# Designing a minibinder for a Chryseobacterium DUF4625 protein

How can a small protein cover exposed aromatic rings while also satisfying the acidic side chains and backbone groups around them? That is the problem posed by a patch of loops and strands on the target, a DUF4625 domain-containing protein from Chryseobacterium. The binder has 63 residues and meets it with two helices and nearby loops. Every structure and binding outcome here is computed rather than measured.

Target sequence: MKNFNSISLLTLLIFFISCRSDDHYTRIEITSPVNNQTFTGNTTVEVKAKIYDDGDSIMNEELLITLNNSTDTTPILDFKDTEFCFEYNLSKNFVAEAGKEYKIEIKAKGGHGNWTKKLIIIKCK

Starting binder: SLKDAFPYEGDDNDPRVQLMRQLYQLEDEAQNPGRPRGGTNTPAQQLRILRMLIRRYEDELAQ

A model of the two together, with the target as the first chain:
């Protein structure tokens, strides 16, 4: 038996199987609503996004909706998931009230434990 | 379920926590194939996830 450290040998084999560097980052694409979009009246807003990473797996997926320009910090929607995947499709609804603005924040944690965040603002007249 | 029998809590950046969470996910997918999920993985992708988590565990052992 060769006098290798077993950990070093296994690491070398994994390296040869995967030639990827650790330069990948998670990407978040919010397909609706659009940043600064304006709605009228009380209406249901559909939040749709794609979260993906072509290198390492996504590990955590979060959506937080709060009022913008308000002292009320109570979440309108606070969604969390712990799905290991390379592509995550997010679709959630909330009711936007006339006279209010909303922050829609999507966060995802990638393979190195780093968080990526995307935030948009919408207004409901 | 495996999660109920062997709950594993700890730091989300701990590779052992991540490996256990992946095992929980695989069991849940096998037992609930029709449940809506944000993502789906092919068997090849599942293997890539396991390889990634094993590599991270090895990196932690090397330090």
């Amino acid at each position: 038996m060769k006098n290798f450290n077993s950990i070093s040998l296994l690491t070398l084999l994994i390296f040869f199987i995967s030639c990827r560097s650790d330069d990948h980052y998670t990407r978040i694409e919010i397909t609706s609503p659009v940043n600064n979009q304006t709605f009228t009246g009380n209406t249901t807003v559909e939040v749709k996004a794609k979260i993906y990473d072509d290198g390492d797996s996504i590990m955590n997926e979060e959506l937080l909706i709060t009022l913008n320009n308000s002292t009320d910090t109570t979440p309108i929607l606070d969604f969390k998931d712990t799905e290991f995947c390379f592509e995550y499709n997010l679709s959630k609804n909330f009711v936007a009230e006339a006279g209010k603005e909303y922050k829609i924040e999507i966060k995802a944690k990638g393979g190195h434990g780093n968080w990526t965040k995307k935030l948009i603002i919408i207004k409901c007249k | 379920s495996l999660k109920d029998a062997f709950p594993y809590e700890g730091d989300d950046n701990d590779p052992r926590v991540q490996l256990m969470r992946q095992l929980y996910q695989l069991e849940d997918e096998a037992q609930n194939p029709g449940r809506p999920r944000g993502g789906t993985n092919t068997p090849a992708q599942q293997l890539r996830i396991l390889r990634m988590l094993i590599r991270r565990y090895e990196d932690e052992l090397a330090q």

## I49H

Problem: Binder I49, on helix 2, packs against target S57, F84 and F86. Does I49H gain or lose affinity?

Solution: It is predicted to lose a great deal, and no reliable pose emerges. Polar histidine probably suits this aromatic patch poorly. I49 stays.

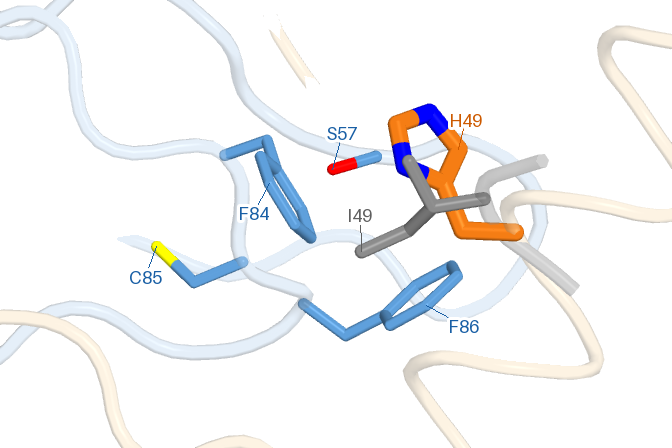
I49H with target S57, F84, C85 and F86; the old side chain is gray, the new one orange and target residues blue. Each close-up shows one of several predicted models, with close polar atoms joined by dashes; the text goes by what most predictions agree on, which may be fewer bonds.

## E29R + L61F

Problem: Binder E29, on helix 1, sits near the like-charged target E83, while L61, on helix 2, makes no lasting target contact. Rate E29R + L61F for binding.

Solution: Neutral, by prediction. R29 forms a salt bridge with target E83, but lost packing by binder R21 and M52 may offset it. Neither edit is kept.

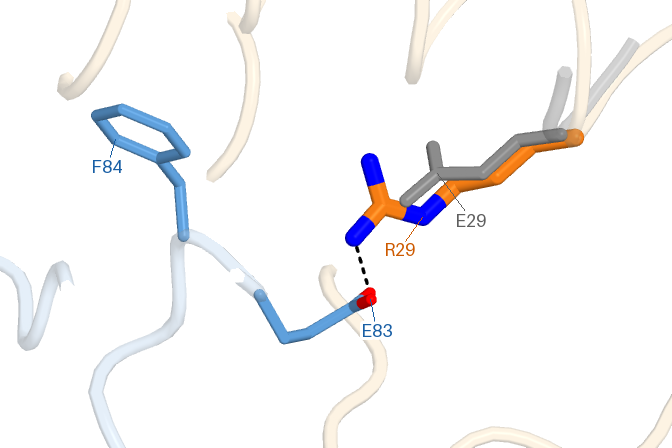
E29R with target E83 and F84.

## G38A

Problem: Binder loop residue G38 shares a backbone hydrogen bond with target N89. True or false: G38A binds less tightly than the best design so far.

Solution: True, as modelled. Alanine keeps the bond and touches target Y88, while binder R21 loses target T82. The loop may need glycine's conformational freedom. G38 stays.

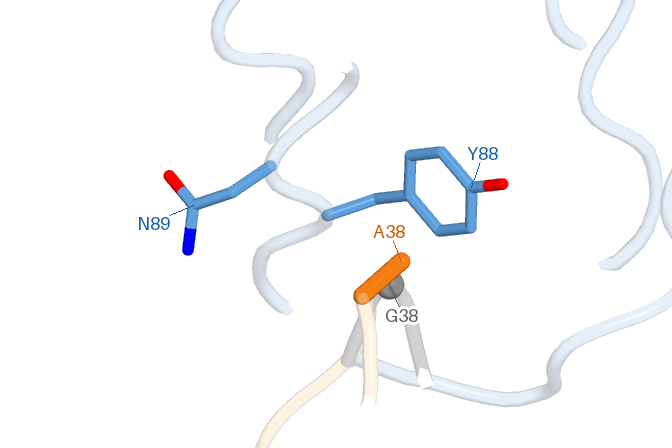
G38A with target Y88 and N89.

## D12H + I49A + L61F

Problem: Binder loop residue D12 grazes target N60 and K109, I49 meets target S57, F84 and F86, and L61 has no steady partner. Does D12H + I49A + L61F favour or disfavour binding?

Solution: It strongly disfavours predicted binding and is dropped. No dependable pose results. Losing isoleucine's bulk is a plausible cause, though that edit is not isolated.

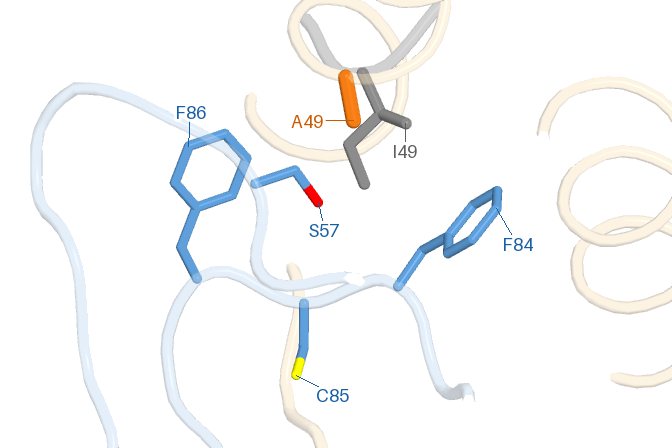
I49A with target S57, F84, C85 and F86.

## Q18V + Q22H

Problem: On binder helix 1, Q18 rests against target M59 and Q22 against target F84. Does Q18V + Q22H gain or lose affinity?

Solution: It gains predicted affinity and becomes the best design so far. Both new residues contact target F84, and better coverage of that ring may outweigh binder N13's lost hydrogen bond to target K109.

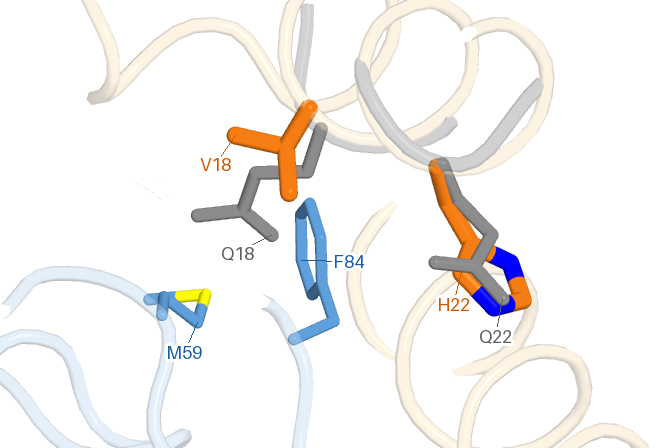
Q18V + Q22H with target M59 and F84.

## Q25E + G39T + Q45K

Problem: Binder Q25, on helix 1, packs against target F84 and hydrogen-bonds to its backbone. Loop residue G39 skims target E83, C85, E87 and Y88, and Q45, on helix 2, contacts target F86. Rate Q25E + G39T + Q45K.

Solution: Very harmful, the prediction says, with no settled pose. Glutamate cannot donate glutamine's hydrogen bond, and threonine may crowd the loop, but the effects are inseparable. None is kept.

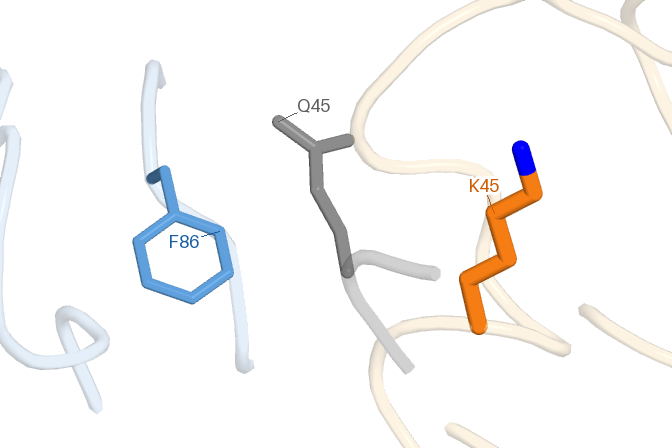
Q45K with target F86, the variant overlaid on the earlier design's pose.

## E29D + Q45Y

Problem: Binder E29 lies near target E83, and Q45 lies against target F86. True or false: E29D + Q45Y binds less tightly than the best design so far.

Solution: True; predicted binding is far weaker and the pose uncertain. Aspartate keeps the negative charge, and tyrosine may not fit beside target F86, though either edit could be responsible. Both are dropped.

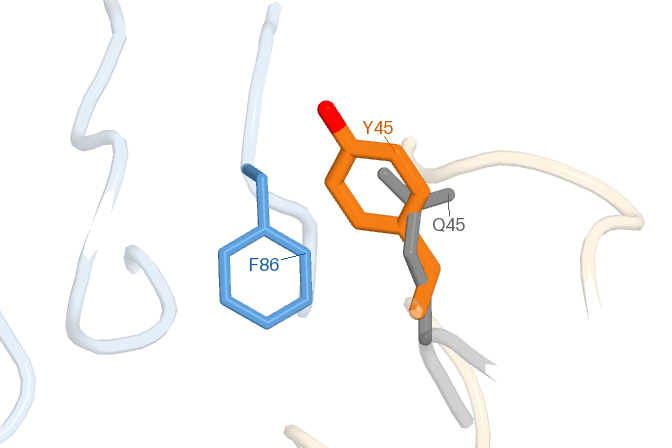
Q45Y with target F86, the variant overlaid on the earlier design's pose.

## M52R

Problem: Binder M52, on helix 2, touches target D56, S57 and G111. Does M52R favour or disfavour binding?

Solution: It favours predicted binding and is carried forward. Arginine still packs against target D56 and adds a salt bridge to it, so a long, positive side chain seems to suit this acidic loop.

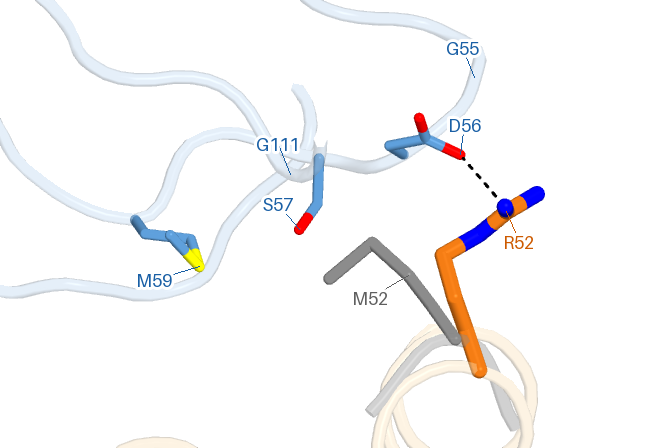
M52R with target G55, D56, S57, M59 and G111.

## R56Q

Problem: Binder R56, on helix 2, hydrogen-bonds to the backbone of target G111. Does R56Q gain or lose affinity?

Solution: Neither; computed affinity is about the same. Glutamine makes the same bond, suggesting that the charge is dispensable. The variant is not adopted.

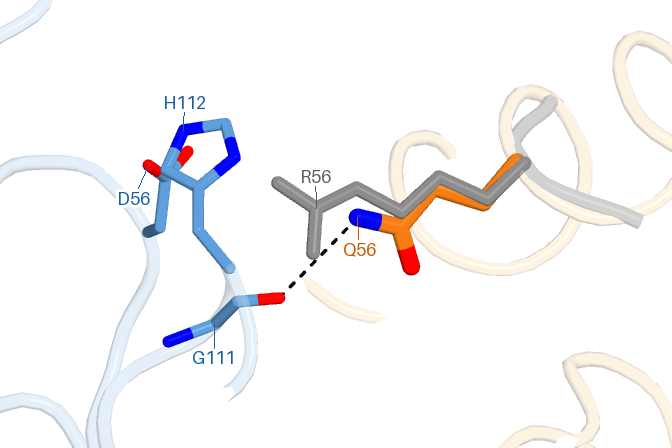
R56Q with target D56, G111 and H112.

## E29G + G39E + T40Q

Problem: Binder E29 neighbours target E83. In the binder's loop, G39 brushes target E83, C85, E87 and Y88, and T40 just reaches target E87. Rate E29G + G39E + T40Q.

Solution: Very harmful in the model, which finds no convincing pose. Glycine may loosen helix 1, and the new glutamate may repel the target's acids. All three are discarded.

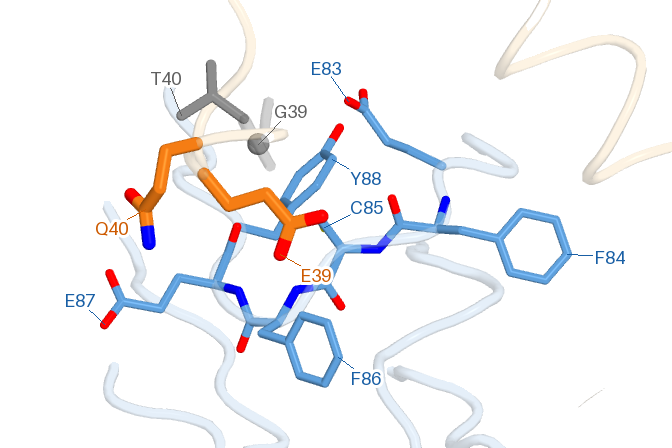
G39E + T40Q with target E83 through Y88, the variant overlaid on the earlier design's pose.

## V18P + L53F + R56Q

Problem: Binder V18 and, on helix 2, L53 both touch target F84, while R56 bonds to target G111. True or false: V18P + L53F + R56Q binds less tightly than the best design so far.

Solution: True, by prediction, so it is set aside. F53 reaches target M59 and F84, but P18 only grazes them, and Q56 scarcely meets target G111. Proline may distort helix 1, though its effect is not isolated.

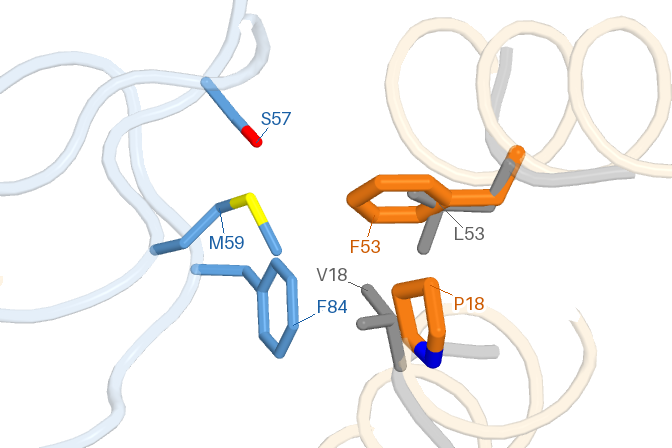
V18P + L53F with target S57, M59 and F84.

## V18I + H22F + R56Q

Problem: Binder V18 and H22 lie against target F84, and R56 bonds to target G111. Does V18I + H22F + R56Q favour or disfavour binding?

Solution: It favours modelled binding and becomes the best design so far. I18 spans target M59 and F84, F22 meets F84, and Q56 keeps the backbone bond. Binder N13 and Q25 gain hydrogen bonds to target K109 and E83, respectively. Since R56Q alone is neutral, the more hydrophobic pair probably supplies the gain.

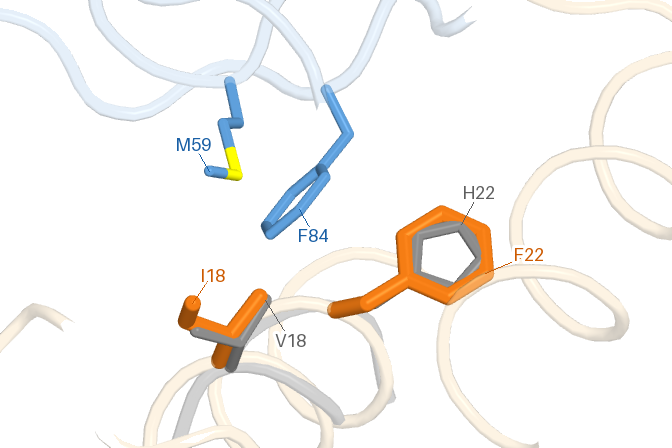
V18I + H22F with target M59 and F84.

## N13D + I18Y + G38M

Problem: Binder loop residue N13 bonds to target K109, I18 covers target M59 and F84, and G38 pairs with target N89. Does N13D + I18Y + G38M gain or lose affinity?

Solution: It loses predicted affinity and is dropped. Y18 takes over the bond to target K109, which D13 hardly reaches, and M38 adds packing against target F79, Y88 and N89. As with G38A, losing glycine may cost more than new contacts return.

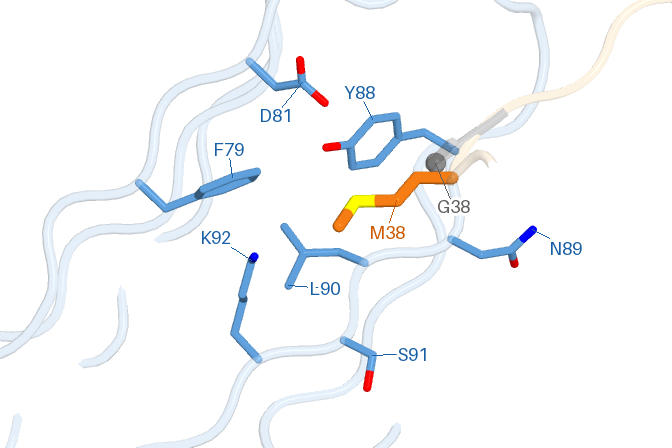
G38M with target residues including F79, Y88 and N89.

## Q25Y

Problem: Binder Q25 hydrogen-bonds to target E83 and the backbone of target F84, which it also packs against. Rate Q25Y.

Solution: Very harmful to predicted binding. Tyrosine touches both residues but makes neither bond, and binder R21 loses its hold on target M59 and T82. Glutamine's slim amide appears hard to replace, and it stays.

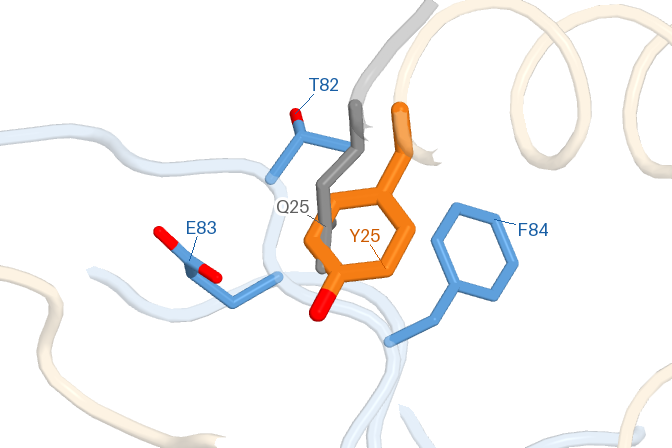
Q25Y with target T82, E83 and F84.

## R37Y + G38I + R52N

Problem: Binder loop residues R37 and G38 meet target E83 and N89, respectively. R52 now hydrogen-bonds to target S57 and the backbones of target D56 and G111. True or false: R37Y + G38I + R52N binds less tightly than the best design so far.

Solution: True; computed binding is much weaker. Y37 still touches target E83, I38 shifts its backbone bond from target N89 to E83, and N52 bonds only to target D56. A rearranged loop and shorter reach at 52 may both contribute. None is kept.

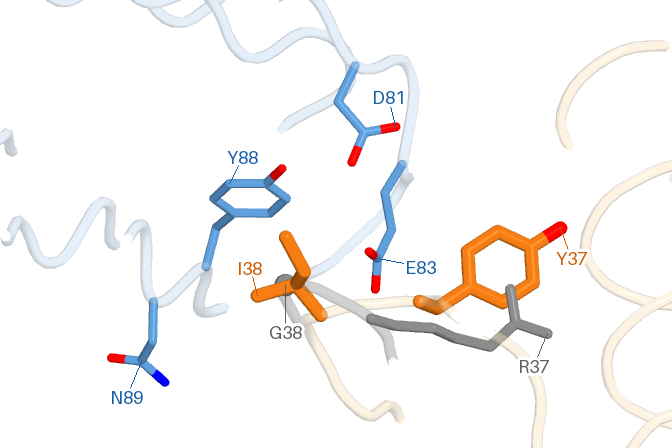
R37Y + G38I with target D81, E83, Y88 and N89.

## R48Y

Problem: Binder R48, on helix 2, lies against target F86 and hydrogen-bonds to the backbones of target D54 and G55. Does R48Y favour or disfavour binding?

Solution: It disfavours predicted binding. Tyrosine retains target F86 and G55 but loses D54. Arginine's charge and multiple donors probably serve this acidic loop better, and R48 stays.

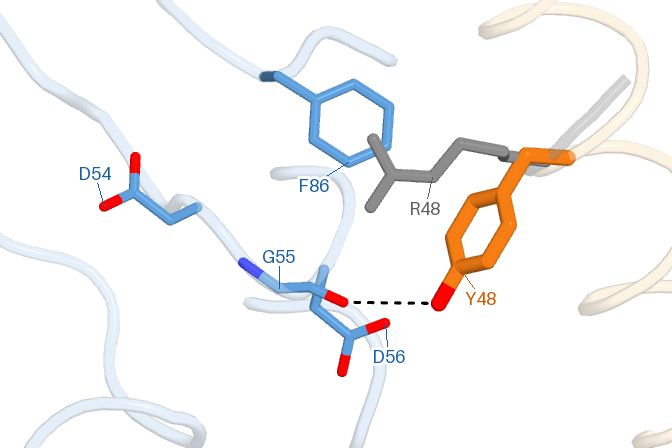
R48Y with target D54, G55, D56 and F86.

## I18Q + F22Q + R52I

Problem: Binder I18 contacts target M59 and F84, F22 contacts target F84, and R52 bonds to target D56, S57 and G111. Does I18Q + F22Q + R52I gain or lose affinity?

Solution: It loses heavily in the prediction and is discarded. The glutamines keep the same neighbours but are more polar, while I52 abandons arginine's bonds and touches target F86. Both changes plausibly contribute.

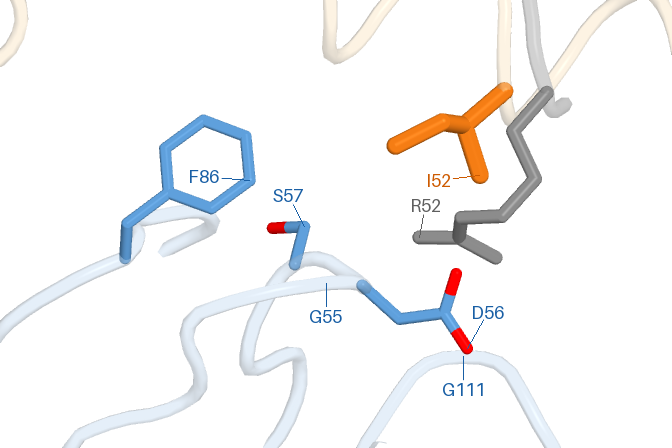
R52I with target G55, D56, S57, F86 and G111.

## What this target wants

The best design overall carries Q18I + Q22F + M52R + R56Q. It is predicted to bind far better than the start, with a confidently modelled interface.

Final binder: SLKDAFPYEGDDNDPRVILMRFLYQLEDEAQNPGRPRGGTNTPAQQLRILRRLIRQYEDELAQ

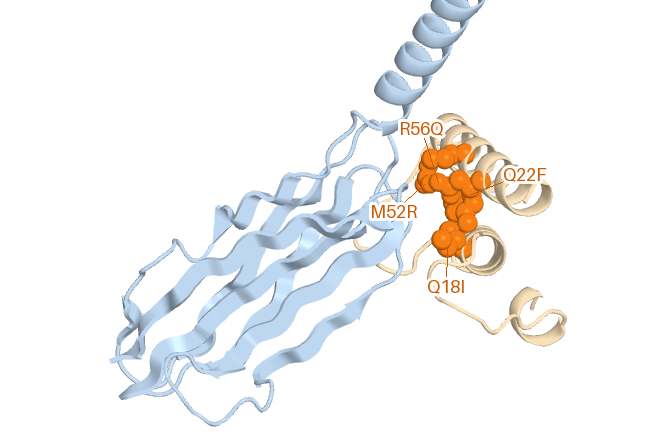
The final complex, with the target pale blue, the binder pale orange and side chains that differ from the start as orange spheres.

The predictions favour hydrophobic cover for target F84, supplied by binder I18, F22, I49 and L53. Around it they favour hydrogen-bond donors: Q25 for target E83 and the F84 backbone, and the long, positive R48 and R52 for the loop around target D56. Binder position 56 accepts arginine or glutamine. Binder R21 and N41 also bond to the target's backbone, but neither is varied.

The predictions argue against histidine at binder position 49, tyrosine at 25 or 48, and replacing G38, even where that adds contacts. From combined edits only, they also caution against changing G39 or Q45, shortening 49 or 52, and placing proline at 18.